A glutamate on a helix of EngB, a probable GTP-binding protein from Bacillus subtilis, stands out at this binding site: it carries a negative charge beside an aromatic patch of two tyrosines and a phenylalanine. The binder is a nanobody. Every structure and outcome here is computed, with candidates judged by a prediction of their interface and never by experiment.

Target sequence: MKVTKSEIVISAVKPEQYPEGGLPEIALAGRSNVGKSSFINSLINRKNLARTSSKPGKTQTLNFYIINDELHFVDVPGYGFAKVSKSEREAWGRMIETYITTREELKAVVQIVDLRHAPSNDDVQMYEFLKYYGIPVIVIATKADKIPKGKWDKHAKVVRQTLNIDPEDELILFSSETKKGKDEAWGAIKKMINR

Starting nanobody: QLQLVESGGGLVQPGGSLRLSCEASGFTISKKDMGWYRQAPGKQRELVAFIALLGTTDYADSVKGRFTISRDNAKNTVYLQMNSLRPEDTAIYYCATLKPGTRLELEGVDYWGKGTPVTVSS

Here is the predicted structure of the unmutated complex.
């Protein structure tokens, strides 16, 4: 997909703040520092539109981006940040649960994991949570450029087995550095928004 | 085998309070969306309150600010605290589980309890 227009619309914590207009939405989730912002910026050909939001003490929000006036990307705050309080984790959980259970515009979630390592327990819990609510998931295993090409299949197998990826969900190997998987990611996203 | 056993209903005067309990067996309540529904005589069963997997709650407009749903995972029990009760709150109250992937819909109920009657009357 060629992106010719992209901008932030709003930062939201409550449904009253979600954008109007009925555009299809793709939410993006991942552990803090997994490279979610780099993935978003690579997909839309921008340097710094999406930003890391993992700083302690900063209010965590859903960041809505409009893409080509056709869809929203919804940037979900990173999960698994070690220095957050129990009440902050619970508020984060309720914010995400409210979004995915009430937002009709949500078509799928892109869940970003690091190809170099087995998915964490937080990654597994996030995937299981999304599947509990019947949300289609596109799994992006990023940082493929950090793995020798001959080992990609081995690492991909670990990701599939650890998450126990549903046969209906896609796994795409990705690199923000080389743009590997960019066309595949857009193909999967466009399939979800047109269904 | 799944079971939901409601208790705590009864007769109460307008303005009074009741706390309903729903003890679950055969499954873990923290792994399912749970709800309270009610059915007044001659009316369709309606959602009163629900508590989602991660603790998100919501309420029917008619009970907002008066009723509170909660759960105690250690006791495998869901509660409905009902305050400032009115005669129109008179109904049979049912605890229920919701089907996975169902979003706040009446038709999404997976399993019903047997119900506990509540009467609000002078």
């Amino acid at each position: 997909m060629k992106v010719t227009k992209s901008e932030i619309v709003i930062s939201a914590v409550k449904p009253e703040q979600y954008p109007e207009g009925g555009l299809p939405e793709i939410a993006l989730a991942g552990r803090s520092n997994v490279g979610k912002s780099s993935f978003i910026n690579s997909l839309i050909n921008r340097k710094n539109l999406a930003r890391t939001s993992s700083k302690p003490g900063k209010t965590q929000t859903l960041n809505f981006y409009i893409i080509n006036d056709e869809l929203h990307f919804v940037d979900v705050p990173g999960y698994g940040f070690a220095k957050v309080s129990k009440s902050e984790r619970e508020a984060w959980g309720r914010m995400i649960e409210t979004y995915i259970t009430t937002r009709e515009e949500l078509k799928a979630v892109v869940q970003i994991v690091d190809l170099r390592h087995a998915p964490s327990n937080d990654d597994v819990q996030m995937y299981e949570f999304l599947k509990y609510y019947g949300i289609p998931v596109i799994v992006i295993a990023t940082k493929a450029d950090k793995i020798p090409k001959g080992k990609w299949d081995k690492h991909a197998k670990v990701v599939r087995q650890t998450l126990n990826i549903d046969p209906e969900d896609e796994l795409i190997l990705f690199s923000s550095e080389t743009k590997k998987g960019k066309d595949e990611a857009w193909g999967a996203i466009k399939k979800m928004i047109n269904r | 085998q799944l079971q939901l056993v409601e208790s705590g209903g009864g007769l109460v005067q307008p303005g009074g309070s009741l706390r309903l309990s729903c003890e679950a067996s055969g499954f873990t309540i923290s792994k399912k969306d749970m709800g309270w529904y009610r059915q007044a005589p001659g009316k369709q069963r309606e959602l009163v309150a629900f508590i989602a997997l991660l603790g998100t709650t919501d309420y029917a407009d008619s009970v907002k600010g008066r009723f509170t749903i909660s759960r105690d995972n250690a006791k495998n029990t869901v509660y409905l605290q009902m305050n400032s009760l009115r005669p129109e709150d008179t109904a049979i109250y049912y605890c229920a589980t919701l089907k996975p992937g169902t979003r706040l819909e009446l038709e999404g109920v997976d399993y019903w309890g047997k119900g506990t009657p509540v009467t609000v009357s002078s």

Numbering runs sequentially along each chain, without an antibody scheme. At the start, binder residues 52 to 56 in CDR2 gather around that glutamate, Glu97, while CDR1 meets the target's Tyr132 and Tyr133. Each candidate is compared with the baseline, the best design so far.

What happens with valine in place of Asp33 in CDR1 and leucine in place of Ala52 in CDR2?

Result: Predicted affinity increases, and both swaps enter the baseline. Valine gives up aspartate's side-chain hydrogen bonds to target Tyr132 and Tyr133 but still rests against both, and it removes a negative charge near target Glu97. Leucine, like alanine, touches Glu97. Less repulsion and fuller packing are both plausible causes, and neither swap can be credited alone.

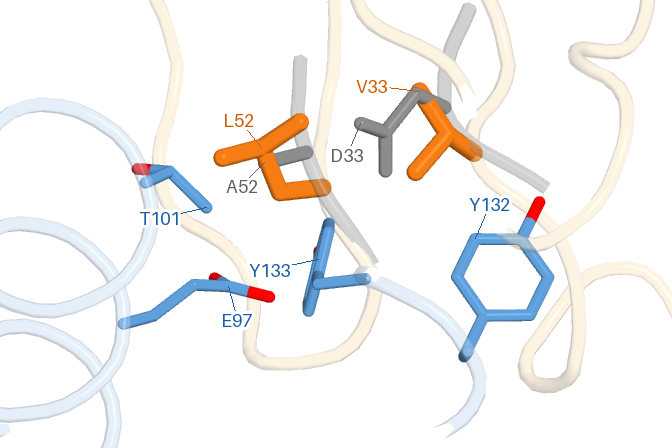
Valine in place of Asp33 and leucine in place of Ala52, with old side chains gray, new ones orange, and target Glu97, Thr101, Tyr132 and Tyr133 blue. Only one of the repeated predictions is pictured each time, with dashes for its possible hydrogen bonds; the discussion ignores those that don't recur across predictions.

How does asparagine in place of Leu53 in CDR2 fare?

Result: Predicted affinity falls sharply, so leucine stays. It lies against target Phe129, Tyr132 and Tyr133, whereas the candidate cannot be placed reliably on the target. A small polar amide probably makes a poor cover for these rings.

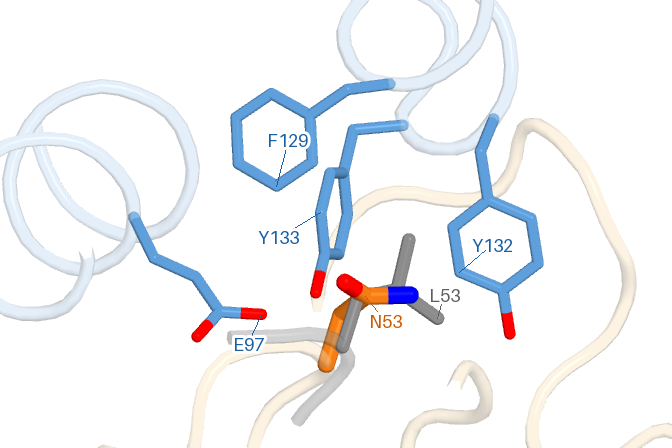
Asparagine in place of Leu53, with target Glu97, Phe129, Tyr132 and Tyr133.

What about tyrosine in place of Leu53?

Result: The prediction is about level, and the baseline stands. Tyrosine keeps the same aromatic partners and the backbone hydrogen bonds to target Glu97 and Tyr133. Elsewhere, binder Lys31 gains a salt bridge to target Glu128, while binder Thr56 loses some contact with Glu97. A ring apparently supplies the nonpolar surface needed here.

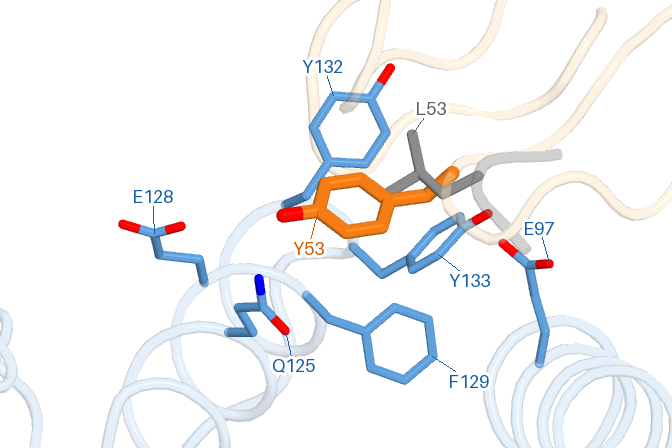
Tyrosine in place of Leu53, with target Glu97, Glu128, Phe129, Tyr132 and Tyr133.

What does tyrosine in place of Leu54, the next CDR2 residue, do?

Result: Predicted affinity probably decreases, and the swap is set aside. Tyrosine retains leucine's contacts with target Gly93, Glu97 and Phe129 and adds Arg94, but binder Thr56 loses its packing and backbone hydrogen bond with Glu97. The ring may fit at some cost to its neighbor.

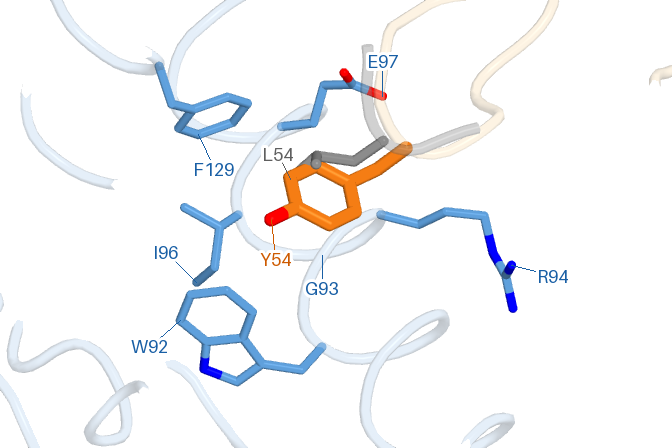
Tyrosine in place of Leu54, with target Gly93, Arg94, Glu97 and Phe129.

And aspartate in place of Leu54?

Result: This candidate comes out far behind in the prediction and is dropped. No dependable binding arrangement emerges. Aspartate would remove nonpolar contact with target Phe129 and bring a like charge toward Glu97, both likely penalties.

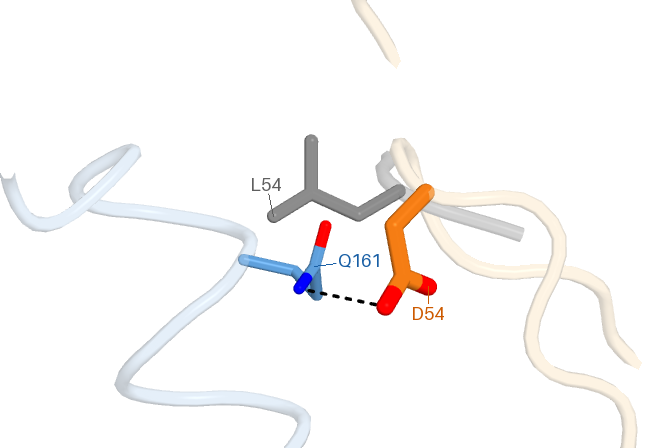
Aspartate in place of Leu54, with the old binder overlaid on the new pose and target Gln161 drawn.

What follows from methionine in place of Lys32 in CDR1, together with isoleucine in place of Leu54?

Result: Predicted affinity decreases greatly, and neither swap is kept. Lys32 only grazes target Tyr132 in the baseline, and the candidate's placement is too uncertain to read. Isoleucine's branch near the backbone might fit poorly where Leu54 sits, but methionine could also be responsible.

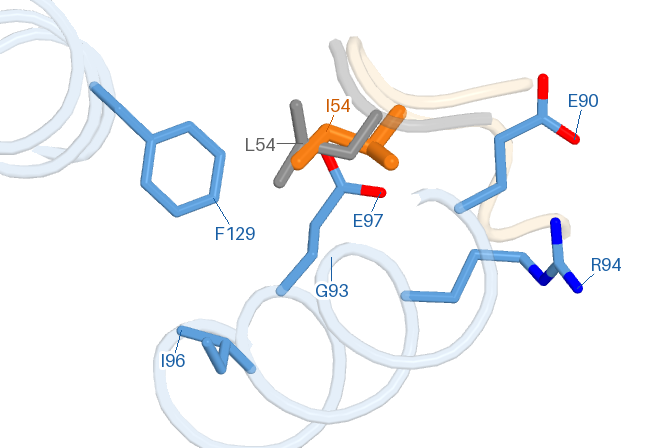
Isoleucine in place of Leu54, with target Gly93, Arg94, Glu97 and Phe129.

How does arginine in place of Gly101 in CDR3 compare?

Result: Predicted affinity rises slightly, giving a new baseline. Glycine's backbone hydrogen bond with target Tyr132 disappears, and arginine finds no lasting partner. However, binder Pro100 now touches target Tyr133, binder Arg103 bonds to the backbone of target Glu104, and binder Gly55 regains a backbone hydrogen bond to target Glu97. The benefit seems indirect, perhaps through a shift in the loop.

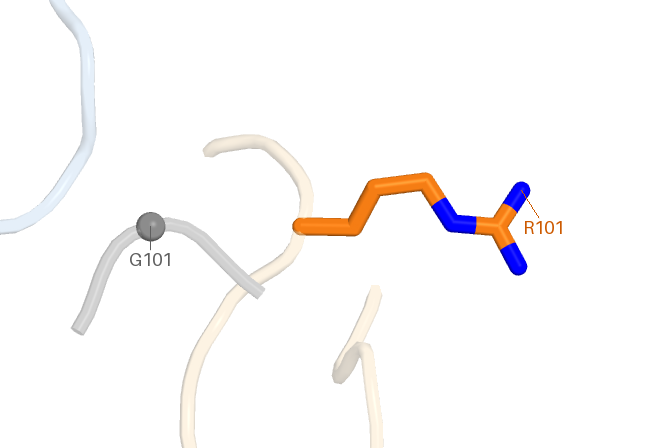
Arginine in place of Gly101, with the old binder overlaid on the new pose and no target residue near enough to draw.

What if tyrosine in place of Leu54 comes with aspartate in place of Glu107 in CDR3?

Result: Predicted affinity hardly moves, and neither swap is adopted. Tyrosine again reaches target Arg94, while binder residues 52, 53 and 55 each lose a contact. Neither acid at position 107 steadily engages the target. Tyrosine thus shows no advantage in either setting.

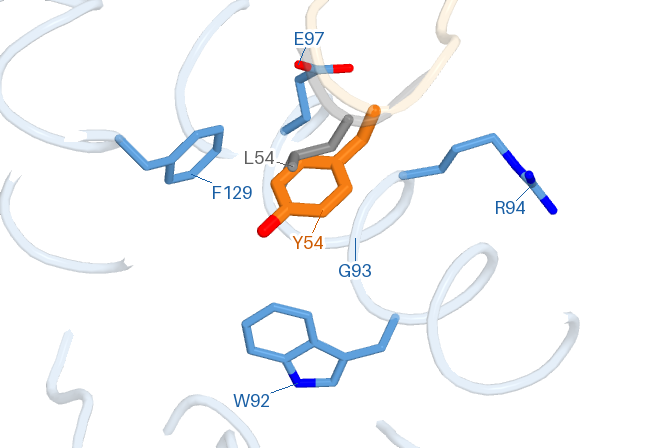
Tyrosine in place of Leu54, with target Trp92, Gly93, Arg94, Glu97 and Phe129.

What comes of serine in place of Lys31 in CDR1 and isoleucine in place of Leu106 in CDR3?

Result: The pair comes out behind in the prediction, leaving the baseline intact. Position 31 only brushes target Tyr132, and position 106 has no stable contact, before or after. Nearby, binder Pro100 leaves target Tyr133, and binder Arg103 loses hydrogen bonds to the target backbone at Arg103 and Glu104. New contacts between binder Leu104 and target Thr101 apparently do not compensate.

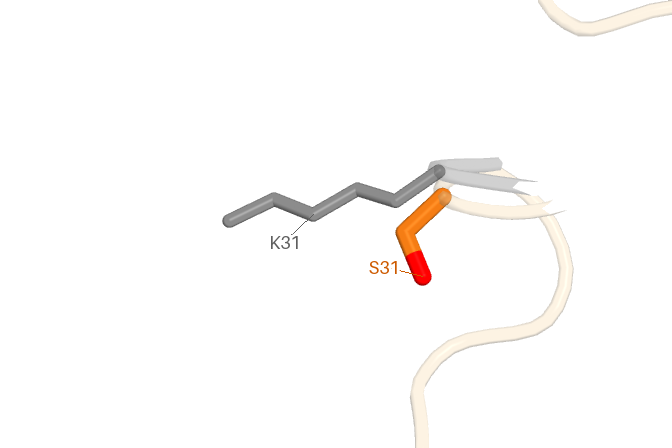
Serine in place of Lys31, with no target residue near enough to draw.

What does serine in place of Lys31 do alone?

Result: Predicted affinity is essentially unchanged, and lysine stays. Either residue merely skims target Tyr132. This points to the isoleucine, alone or in combination, as the source of the previous loss, possibly by reshaping CDR3.

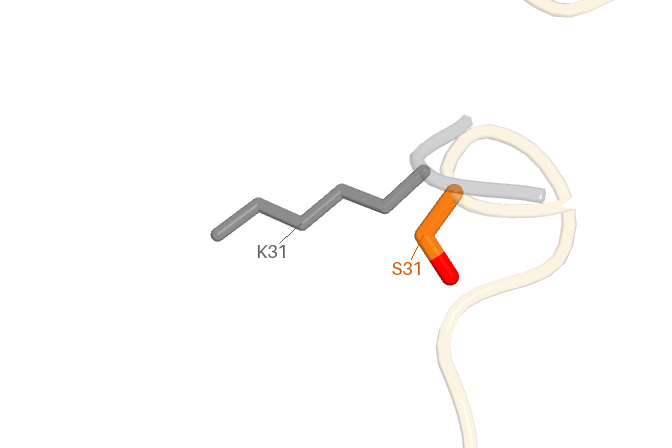
Serine in place of Lys31, with no target residue within drawing range.

How does asparagine in place of Thr56 in CDR2 perform?

Result: It comes out ahead in the prediction and joins the baseline. Threonine engages only target Glu97. Asparagine keeps those hydrogen bonds, shifts its packing to target Arg94, and bonds to the Arg94 backbone and target Thr98. Its longer side chain, ending in an amide that both donates and accepts hydrogen bonds, may span this polar stretch of helix more comfortably.

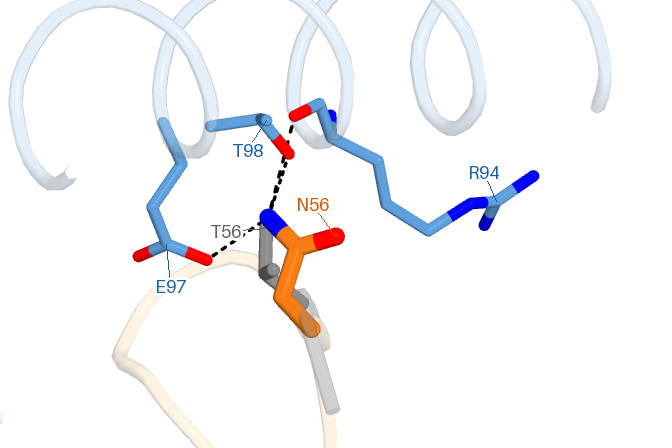
Asparagine in place of Thr56, with target Arg94, Glu97 and Thr98.

What happens in CDR2 with glycine in place of Leu52 and threonine in place of Asn56?

Result: Predicted affinity falls, and both swaps are discarded. Leucine rests against target Glu97 and Thr101, whereas glycine scarcely reaches the target. Threonine keeps asparagine's hydrogen-bond partners this time, but leans on target Glu97 instead of Arg94. Undoing the previous gain could account for the loss, so glycine's share is unknown.

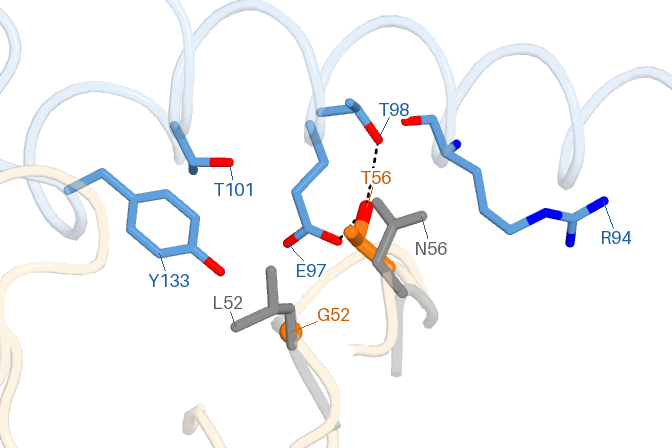
Glycine in place of Leu52 and threonine in place of Asn56, with target Arg94, Glu97, Thr98, Thr101 and Tyr133.

What about aspartate in place of Gly55 in CDR2?

Result: The prediction is roughly a tie, so glycine remains. Its backbone hydrogen bond to target Glu97 gives way to glancing contact with target Arg94 and Glu97. The acid may be tolerated because it stays at the edge of the interface.

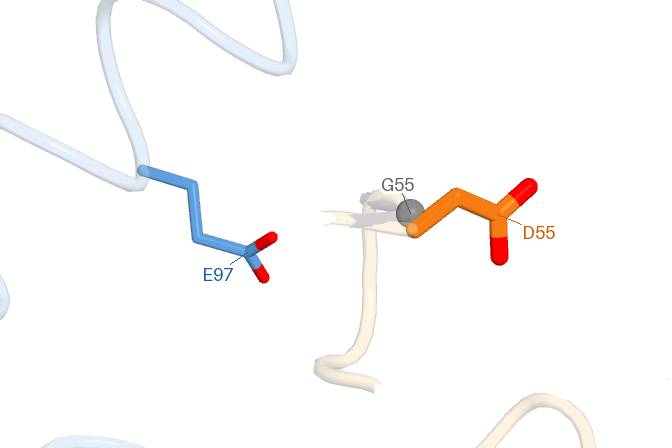
Aspartate in place of Gly55, with target Glu97.

How does methionine in place of the binder's Leu106 fare?

Result: Predicted affinity holds about steady, and the baseline is retained. Methionine settles against target Tyr133, which leucine only grazes, but binder Leu98, Pro100 and Arg103 lose contacts with the target's tyrosine pair. The gain and losses may cancel.

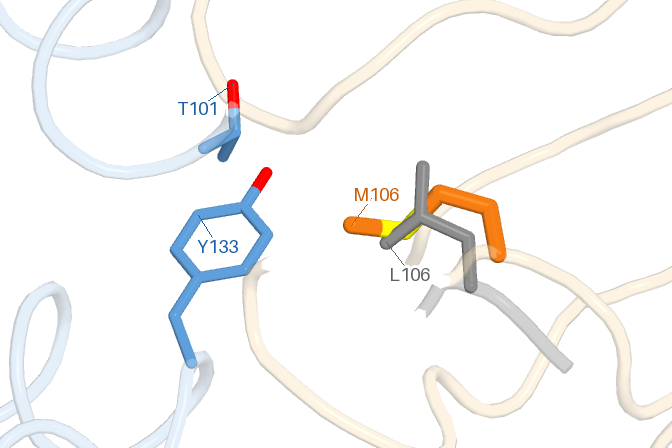
Methionine in place of binder Leu106, with target Thr101 and Tyr133.

What does isoleucine in place of Leu53 do?

Result: The candidate is about even in the prediction and is not carried forward. Isoleucine preserves the backbone hydrogen bonds and the contacts with target Tyr132 and Tyr133, and also touches Phe129. With leucine, tyrosine and isoleucine all tolerated, nonpolar bulk seems to matter more here than exact shape.

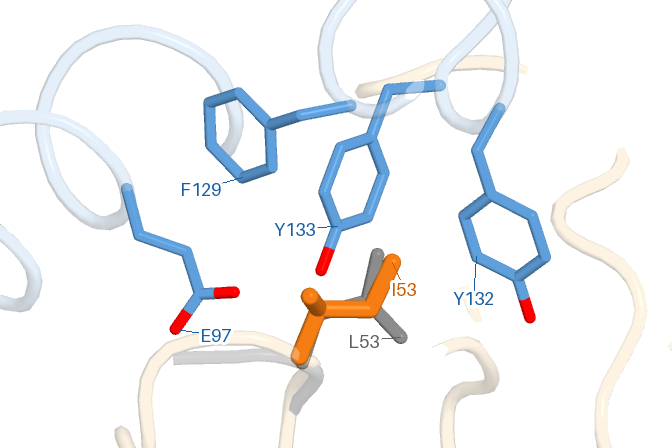
Isoleucine in place of Leu53, with target Glu97, Phe129, Tyr132 and Tyr133.

What follows from lysine in place of Leu54 and tryptophan in place of Asn56?

Result: Predicted affinity falls steeply, and the baseline stands. The candidate has no trustworthy docked position. Lysine puts a charge where leucine meets target Gly93 and Phe129, and bulky tryptophan is unlikely to reproduce asparagine's hydrogen bonds. Either or both could be responsible.

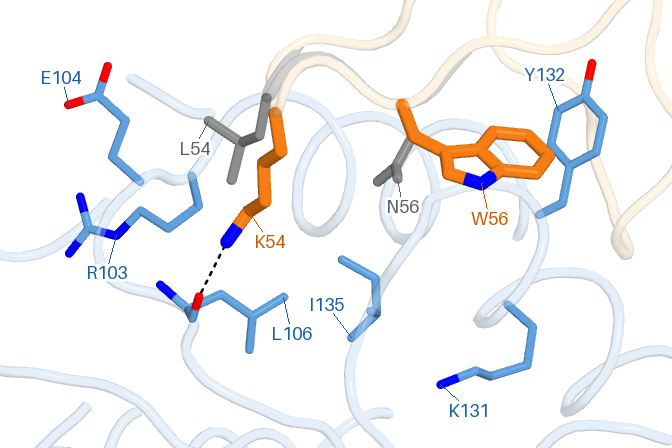
Lysine in place of Leu54 and tryptophan in place of Asn56, with the old binder overlaid on the new pose and target Arg103, Glu104, Leu106, Lys131, Tyr132 and Ile135 drawn.

The best design overall carries Val33, Leu52, Asn56 and Arg101. It comes out far ahead of the starting nanobody in the prediction, and its interface is modelled with moderate confidence.

Final nanobody: QLQLVESGGGLVQPGGSLRLSCEASGFTISKKVMGWYRQAPGKQRELVAFILLLGNTDYADSVKGRFTISRDNAKNTVYLQMNSLRPEDTAIYYCATLKPRTRLELEGVDYWGKGTPVTVSS

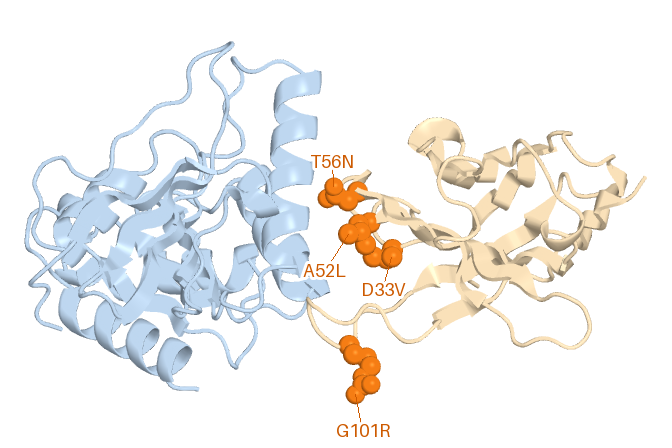
The final complex, with the target pale blue, the binder pale orange and side chains that differ from the start as orange spheres.

The predictions favor a binder whose CDR2 backbone hydrogen-bonds to target Glu97 while its side chains cover the surrounding surface. That means a sizable hydrophobic or aromatic residue at binder position 53 against the target's rings, leucine at 54 against target Gly93 and Phe129, and asparagine at 56 reaching target Arg94 and Thr98. Nonpolar Val33 and Leu52 are favored as a pair. In CDR3, Pro100 covers the target's tyrosines, Arg103 bonds to the target backbone, and Leu104 rests on target Thr102 and Glu104, while Arg101 seems to help slightly and indirectly.

The predictions disfavor asparagine at binder position 53 and aspartate at 54, and offer no reward for tyrosine at 54. Isoleucine at 106 is suspect despite making no steady contact. Methionine at 32, glycine at 52, isoleucine or lysine at 54 and tryptophan at 56 also call for caution, though each is seen only alongside another swap.